# Design review: a minibinder for a DUF3806 domain-containing protein

The target was a DUF3806 domain-containing protein from Pseudomonadota, possibly a single domain of it. Its site was a largely helical surface with adjoining strands and loops.

Target sequence: MTLDEEQLLARRQDGLEIFYKELMPVLVDFVDRLGIRPPHEVLNHAEQFAPYLETALADLEPADEDDRVWLTARVAYFVGEYFVQKYKGCWLVNDVKGSKSFARYVVGRFSKFPNGELMIDPFEVSFAFVGSARPRKLGDFLNEVDDSVVKAATLH

Starting binder, 87 residues: SRYISWEFREKLVKKYYEITDLLKKATDDELREARDGVREFQATGSLAGLKRSPAFARIKKEFPNDLDEIDLANALVLALAILKSRQ

This is the structural model for those sequences.
């Protein structure tokens, strides 16, 4: 690991708590803007909210690149919380040298799985979803990741 | 410290629900003042208007050492969004 990579990792570690504390109200606001009520229940019932988000996001088109970045971040927050809630996981910084998502905010340490090294990159999932053709099917992306995680957990 | 544990997450979520419940007792005038303070905070980064609002004072009195002022502001943003959805 180079010195620049060590410095990036350290900066992301220092920012993790702030990132998470901002994520919560930003996610609830996003769900509220999509017209999904009551929006705060997304913090405890993300799996139940997923079909409503799928409907709201299926044909949504960002107006420009700033809007696309805005949308990608918020979908990532939902994807991360979906798996954190489903498998009692954690947000963390990926510190695995040489990995694809090194130094990114990821979810993992799922207490319901014995493999403590499993990680999901919610921003990677969100980027693929937002870039997919309309009508977008959020459930397909969530199910693909879920199948991959369950398979990895059983192979340990 | 290198991850947001499930336990830390559960405590934070519970705190946000407690703040929302506390604000259910606020008057329409108190909620309007809090919304104005939140708009100022979001637009400028300044807590001045929010800190003068009765809602902020009530939350700080109830949870004096649980959240810093930025955390309290973010909790108010969340609580006001929740209460708006019930109108």
């Amino acid at each position: 690991m180079t010195l620049d990579e060590e410095q990036l990792l350290a900066r992301r570690q220092d920012g993790l708590e702030i990132f998470y504390k901002e994520l919560m109200p930003v996610l609830v606001d996003f769900v509220d803007r999509l017209g999904i009520r009551p929006p705060h229940e997304v913090l405890n019932h993300a799996e139940q909210f997923a079909p409503y988000l799928e409907t709201a996001l299926a044909d949504l088109e960002p107006a420009d690149e700033d809007d696309r970045v805005w949308l990608t971040a918020r979908v990532a927050y939902f994807v991360g919380e979906y798996f954190v809630q489903k498998y009692k996981g954690c947000w963390l910084v990926n510190d695995v040298k040489g990995s694809k998502s090194f130094a990114r905010y990821v979810v993992g340490r799922f207490s319901k799985f014995p493999n403590g090294e499993l990680m999901i990159d919610p921003f990677e999932v969100s980027f693929a979803f937002v870039g997919s053709a309309r009508p977008r099917k959020l459930g397909d992306f969530l199910n693909e990741v879920d199948d991959s995680v369950v398979k990895a957990a059983t192979l340990h | 410290s290198r991850y947001i544990s499930w336990e830390f997450r559960e405590k934070l979520v519970k705190k946000y629900y407690e703040i929302t419940d506390l604000l259910k007792k606020a008057t329409d005038d108190e909620l309007r003042e809090a919304r104005d303070g939140v708009r100022e905070f979001q637009a400028t980064g300044s807590l001045a208007g929010l800190k003068r609002s009765p809602a902020f004072a009530r939350i700080k009195k109830e949870f004096p050492n649980d959240l810093d002022e930025i955390d309290l502001a973010n909790a108010l943003v969340l609580a006001l969004a929740i209460l708006k959805s019930r109108q």

All structures and binding outcomes here came from computation, not experiment. Each mutant was built on the template, the best design so far, and replaced it only if predicted to bind better. Mutations always refer to the binder.

## 1. I4->V/I82->K

I4->V/I82->K made predicted binding far weaker. Binder I4 had packed against target L16, E17, Y20 and W91, with a backbone hydrogen bond to W91, while binder I82 lay against target H40. The mutant had no reliable pose, and neither mutation could be blamed separately.

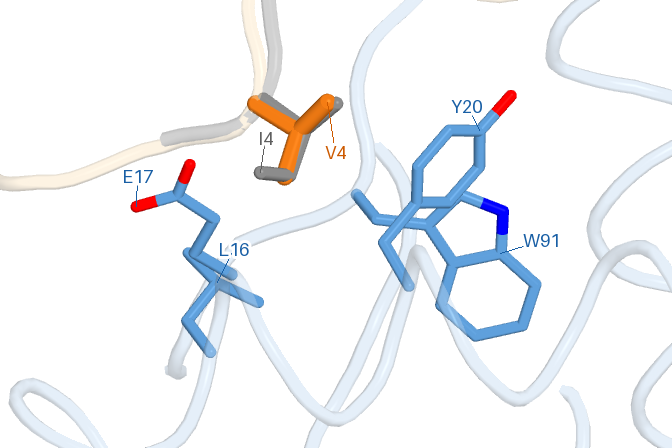
I4->V near target L16, E17, Y20 and W91, with the old side chain gray, the new one orange and target residues blue. Dashes in these pictures mark polar contacts in a single prediction; the text goes by what most predictions agree on, which may be fewer bonds.

## 2. R9->L/I82->N

Built from the template, R9->L/I82->N was predicted to be the weaker binder. Binder R9 had formed a salt bridge with target E81 and hydrogen bonds to target Y20 and the L43 backbone. Leucine's side chain can make none of these, but no dependable pose emerged, and I82->N may also have contributed.

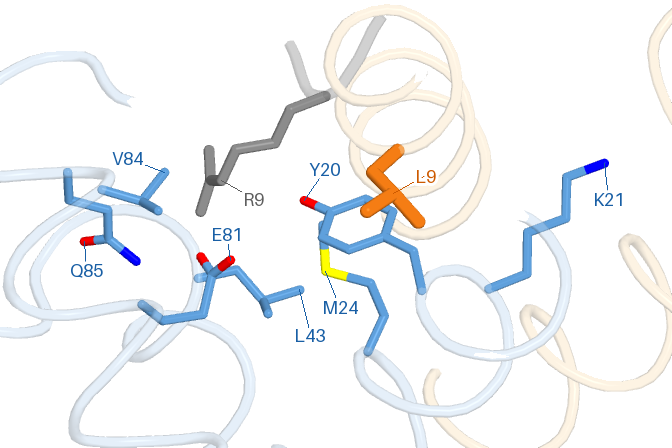
R9->L laid onto the earlier pose, near target Y20, L43 and E81.

## 3. A81->V/S85->A

The binder bearing A81->V/S85->A performed like the template in the predictions. Valine reached target V28, D29 and D32, where alanine had no steady contact, and binder position 85 stayed against target P39. Binder Y17 lost packing on target N44, perhaps offsetting the gain.

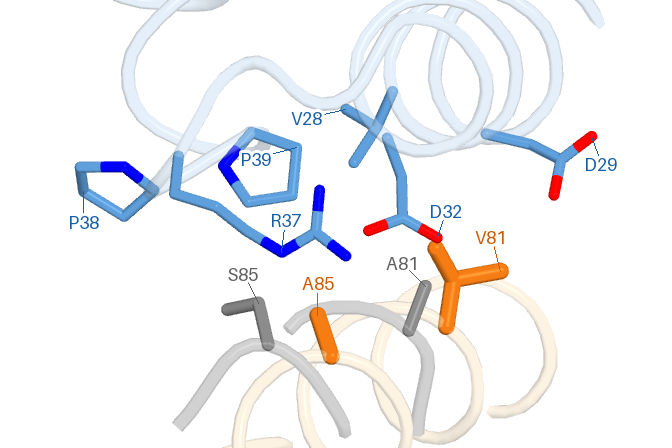
A81->V/S85->A near target V28, D29, D32 and P39.

## 4. I4->F

Relative to the template, I4->F seemed to leave modelled complex formation unaffected. The ring kept target L16, E17 and Y20 but lost the packing and backbone bond with W91. Binder F8 gained packing on target Y20, possibly compensating, while binder R9 lost its hydrogen bond there.

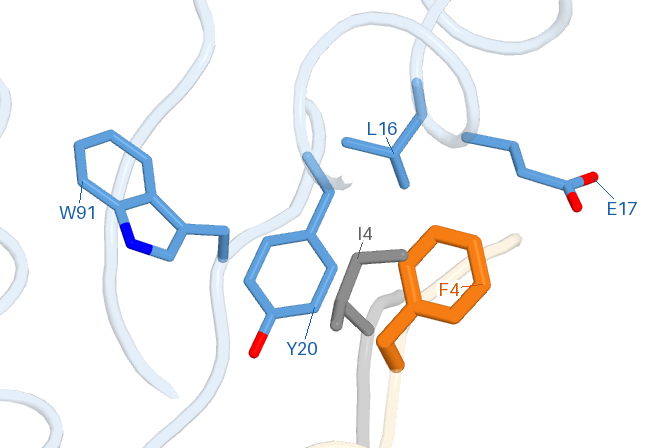
I4->F near target L16, E17, Y20 and W91.

## 5. I4->F/I82->Q

I4->F/I82->Q made computed binding far weaker, leaving no trustworthy pose. Since I4->F alone had been tolerated, this implicated I82->Q, at least in combination. Polar glutamine may have replaced isoleucine poorly against target H40 or within the binder's fold.

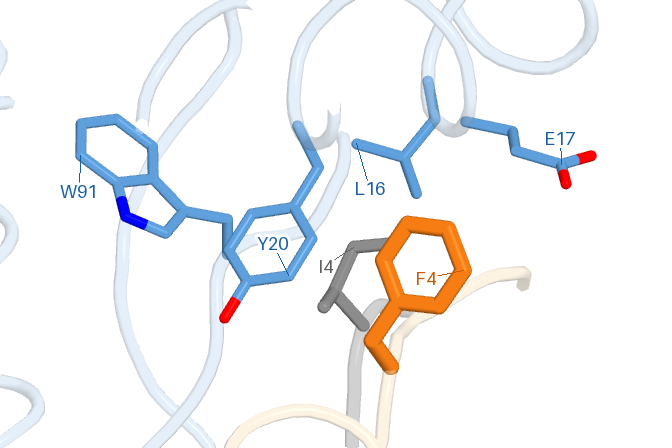
I4->F beside target L16, E17, Y20 and W91.

## 6. Y3->D/Y16->W

The Y3->D/Y16->W mutant was expected to bind more weakly than its template. Binder Y3 had covered target C90, L92 and R109, and binder Y16 had rested on target M24. Small, charged aspartate probably could not replace the first ring, but with two changes and no reliable pose, the cause remained open.

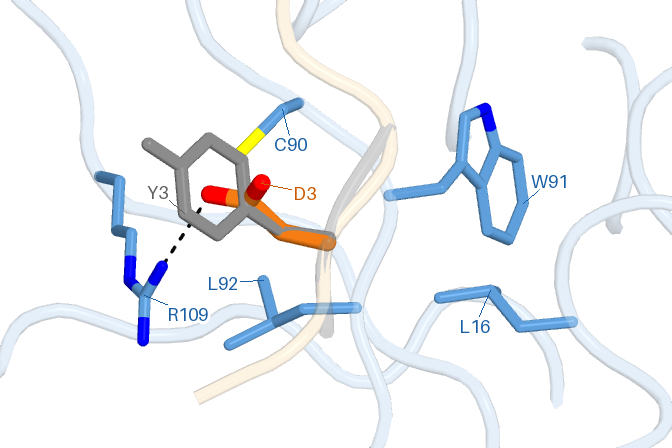
Y3->D near target C90, L92 and R109.

## 7. L72->V

The binder bearing L72->V far outperformed the template in the predictions and replaced it. Neither side chain made steady contact with the target. Elsewhere, binder F8 gained target E17 and Y20, and binder L12 gained target K21, while binder R9, Y16 and Y17 each lost an interaction. The smaller residue may have let the helices settle differently, though the contacts did not clearly explain the gain.

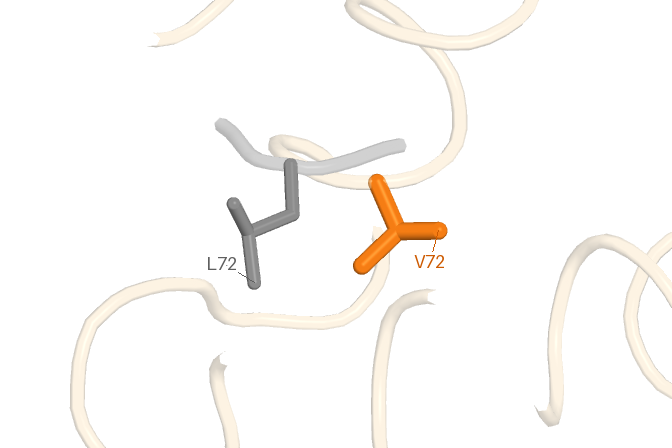
L72->V, with no target residue close enough to be drawn.

## 8. F8->D/Y16->R

Relative to the template, F8->D/Y16->R seemed to disfavor modelled complex formation. Aspartate gave up the packing of binder F8 on target E17 and Y20. Binder Y16 had touched target P25 and hydrogen-bonded to the K21 backbone, whereas arginine placed a positive charge near that lysine. Repulsion and lost packing were both plausible causes.

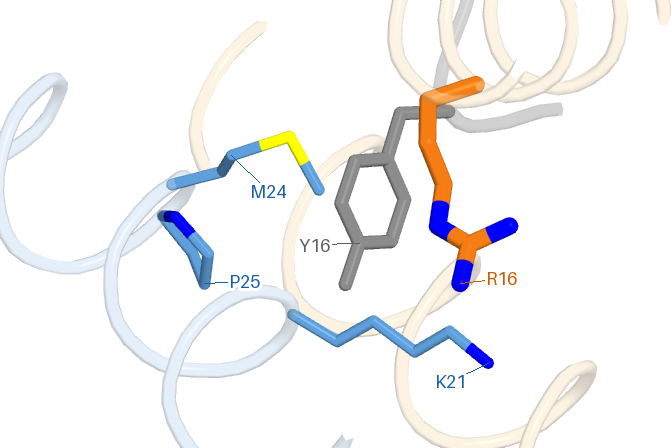
Y16->R near target K21, M24 and P25.

## 9. N74->F/L78->M

N74->F/L78->M made predicted binding stronger, and the mutant became the template. Binder N74 had only grazed the target, whereas phenylalanine packed against target I18, K21 and E22. Flexible methionine kept leucine's contacts with target P25 and V28 and added M24. Together they probably covered this target helix more fully.

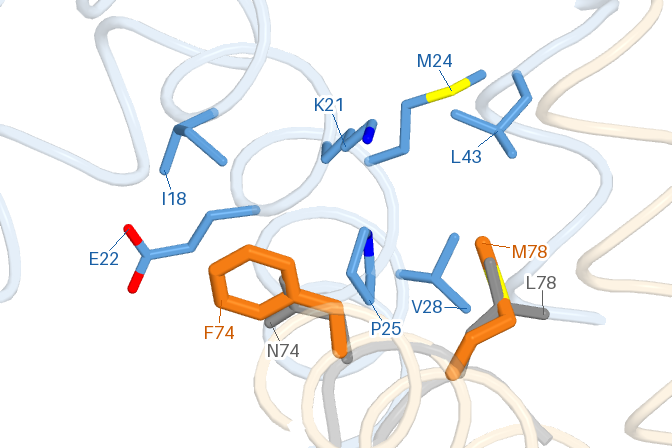
N74->F/L78->M near target I18, K21, E22, M24, P25 and V28.

## 10. Q42->E/A81->V

Built from the new template, Q42->E/A81->V was predicted to bind neither more strongly nor more weakly. Binder Q42 had brushed target D29 and R33, and glutamate made no steady contact. Valine added target D32 to alanine's contacts with V28 and D29, but extra bulk at this edge again brought no evident benefit.

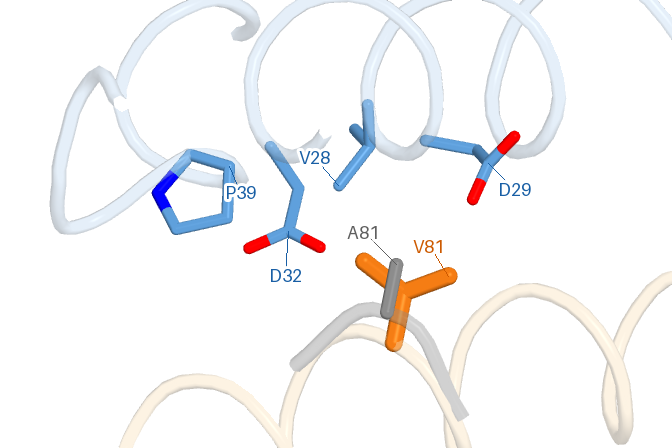
A81->V near target V28, D29 and D32.

## 11. I70->A

The binder bearing I70->A fell far short of the template in the predictions. Isoleucine had only skimmed target I18, so the direct loss hardly explained the drop. Among several distant changes, binder I4 left target E17, binder F8 left target Y20, and binder W6 lost its hydrogen bond to the target G89 backbone. The effect was probably indirect.

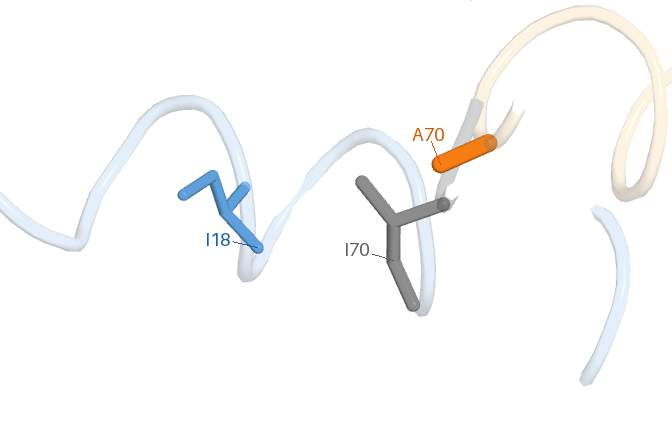
I70->A near target I18.

## 12. R2->Y/V77->T

Relative to the template, R2->Y/V77->T seemed to leave computed complex formation unchanged. Tyrosine packed on target Q13, which arginine had only grazed. Threonine, similar in shape to valine, preserved the contact with target P25. Both positions appeared to allow some latitude.

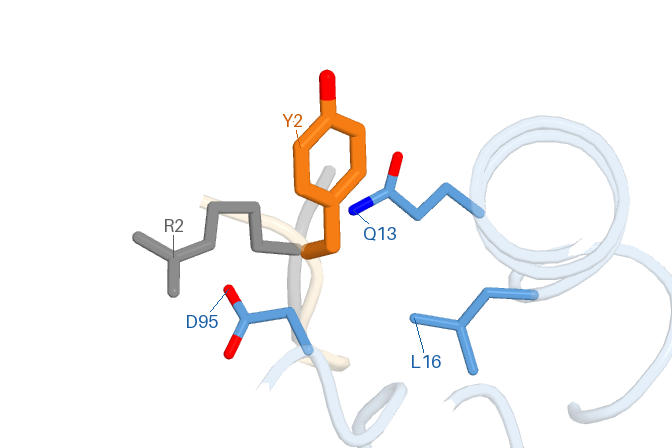
R2->Y near target Q13, L16 and D95.

## 13. L12->I/F74->T

L12->I/F74->T made predicted binding far weaker. Binder L12 had spanned target Y20, K21 and M24, but isoleucine, which branches closer to the backbone, kept only M24. Threonine traded the ring's contacts with target I18, K21 and E22 for P25 alone. Thinner packing at both positions was the likely cause.

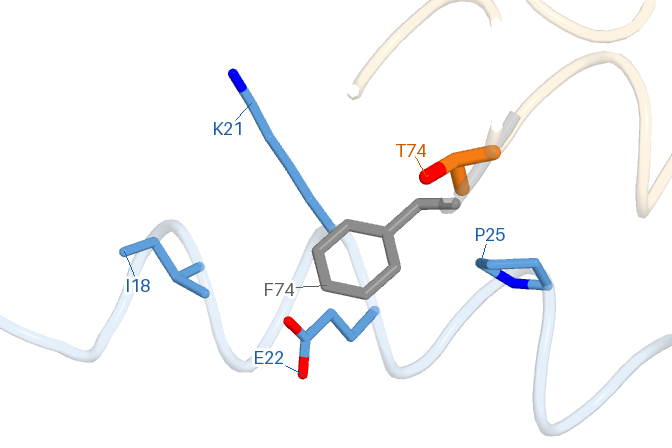
F74->T near target I18, K21, E22 and P25.

## 14. Q42->E/F74->Y

Made from the template, Q42->E/F74->Y was the weaker binder in the calculations. Glutamate now formed a salt bridge with target R33 but also approached the like-charged D29. Tyrosine hydrogen-bonded to target E22 and touched P25, giving up I18 and K21. Since Q42->E had been tolerated in mutant 10, suspicion fell on the added hydroxyl, although F74->Y was not tested alone.

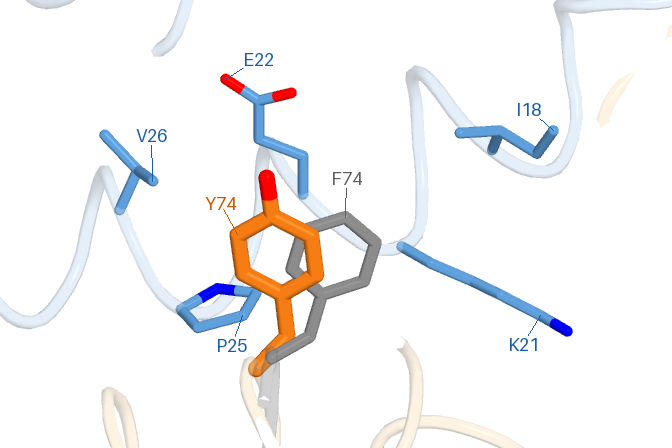
F74->Y near target I18, K21, E22 and P25.

## 15. L12->I/I82->P

The binder bearing L12->I/I82->P was predicted to underperform the template by a wide margin, with no credible pose. L12->I again altered the contact with target Y20, K21 and M24. Proline lacks a backbone NH and may have disrupted the binder's fifth helix where it faced target H40.

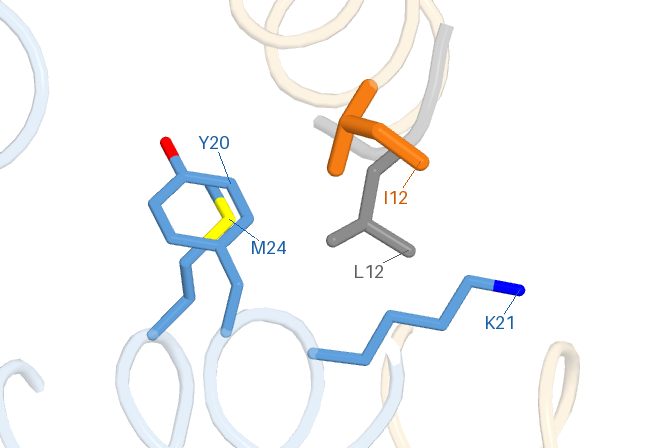
L12->I near target Y20, K21 and M24.

## 16. R9->S/I82->L

Relative to the template, R9->S/I82->L seemed to strongly disfavor modelled complex formation, and no reliable pose was found. Short, uncharged serine could not reproduce arginine's salt bridge to target E81 and was unlikely to reach Y20 and L43. Leucine was a milder change beside target H40, but every mutant altering binder I82 had lost its pose, so it could not be cleared.

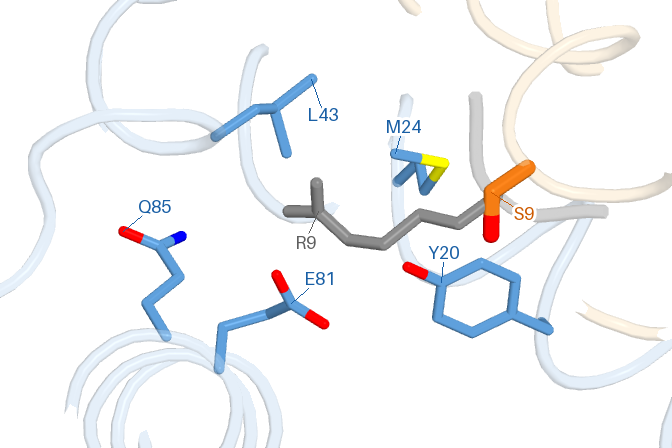
R9->S laid onto the earlier pose, near target Y20, L43 and E81.

## 17. I4->V/R9->I

I4->V/R9->I made expected binding far weaker. The binder shifted: V4 had no steady contact, and I9 packed on target F19, Y105 and F123, away from arginine's former partners. Binder W6 also left target V84, K88 and G89. This suggested that positions 4 and 9, singly or together, helped hold the binder in place.

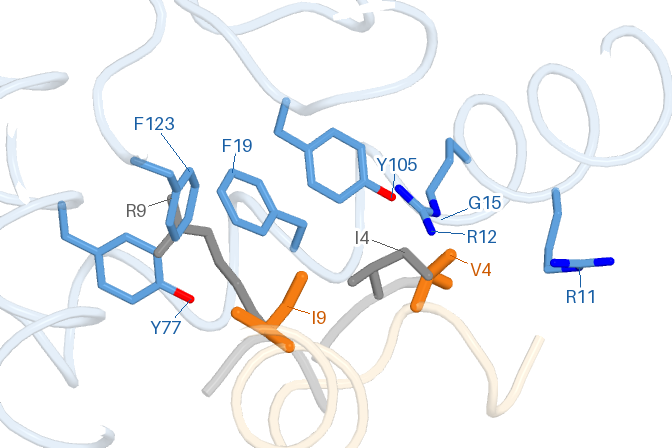
I4->V/R9->I near target F19, Y105 and F123, with the old binder laid onto the new pose.

## 18. F8->L/I70->A

The F8->L/I70->A mutant was predicted to bind more strongly than the template and replaced it. Leucine gave up the ring's packing on target E17 and Y20, while alanine, in place of a glancing contact with target I18, packed on K21. Binder R9 gained target V84 and Q85 but lost M24. Because I70->A alone had been strongly unfavorable, F8->L evidently changed its effect, perhaps by letting the helices reseat.

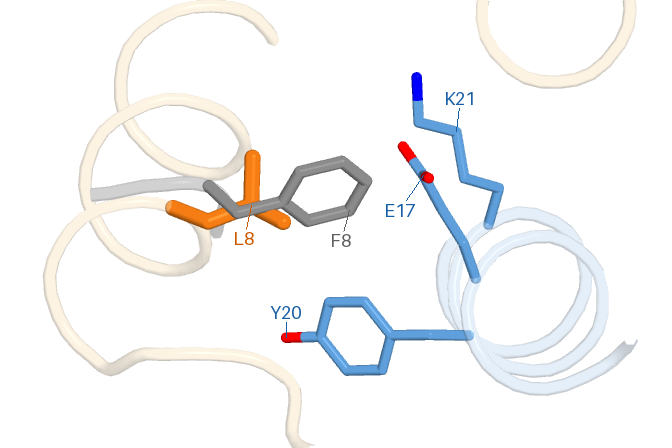
F8->L near target E17, Y20 and K21.

## What the predictions favored

Mutant 18 was the best design overall, carrying F8->L/I70->A/L72->V/N74->F/L78->M. It had a confidently modelled interface and far stronger predicted binding than the starting binder.

Final sequence: SRYISWELREKLVKKYYEITDLLKKATDDELREARDGVREFQATGSLAGLKRSPAFARIKKEFPNDLDEADVAFALVMALAILKSRQ

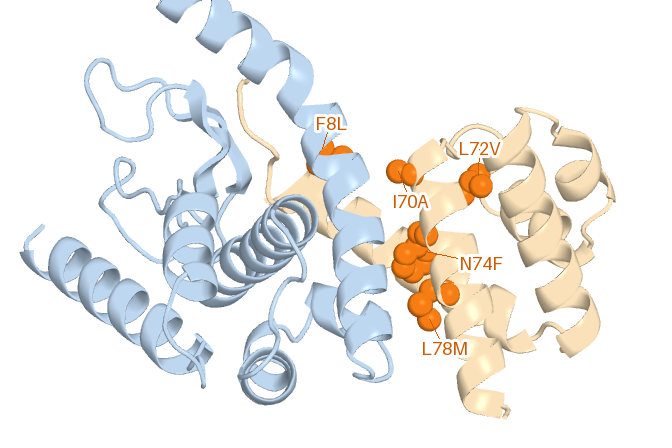
The final complex, with the target pale blue, the binder pale orange and side chains differing from the start as orange spheres.

The predictions favored a hydrophobic opening loop, with binder Y3 on target C90, L92 and R109, and isoleucine or phenylalanine at position 4 against target L16 and Y20. In the first helix, they favored arginine at 9, bridging to target E81 and bonding to the L43 backbone, and leucine at 12, over target Y20 and M24. Binder W6 on target V84 and K88, Y16 on M24 and L43, and Y17 on H40, E41 and N44 supplied aromatic cover.

In the fifth helix, they favored valine at 72 and large nonpolar residues at 74 and 78. The contacts there had shifted in the final model, with binder F74 on target V28 and H40, and binder M78 on target P39 and H40. Salt bridges from binder D68 to target K21 and binder K84 to target D32 flanked this patch.

The predictions argued against replacing binder R9, L12 or I82, adding positive charge near target K21, or putting hydroxyl-bearing residues at 74, though all this evidence came from double mutants. Alanine at 70 was favored only alongside leucine at 8.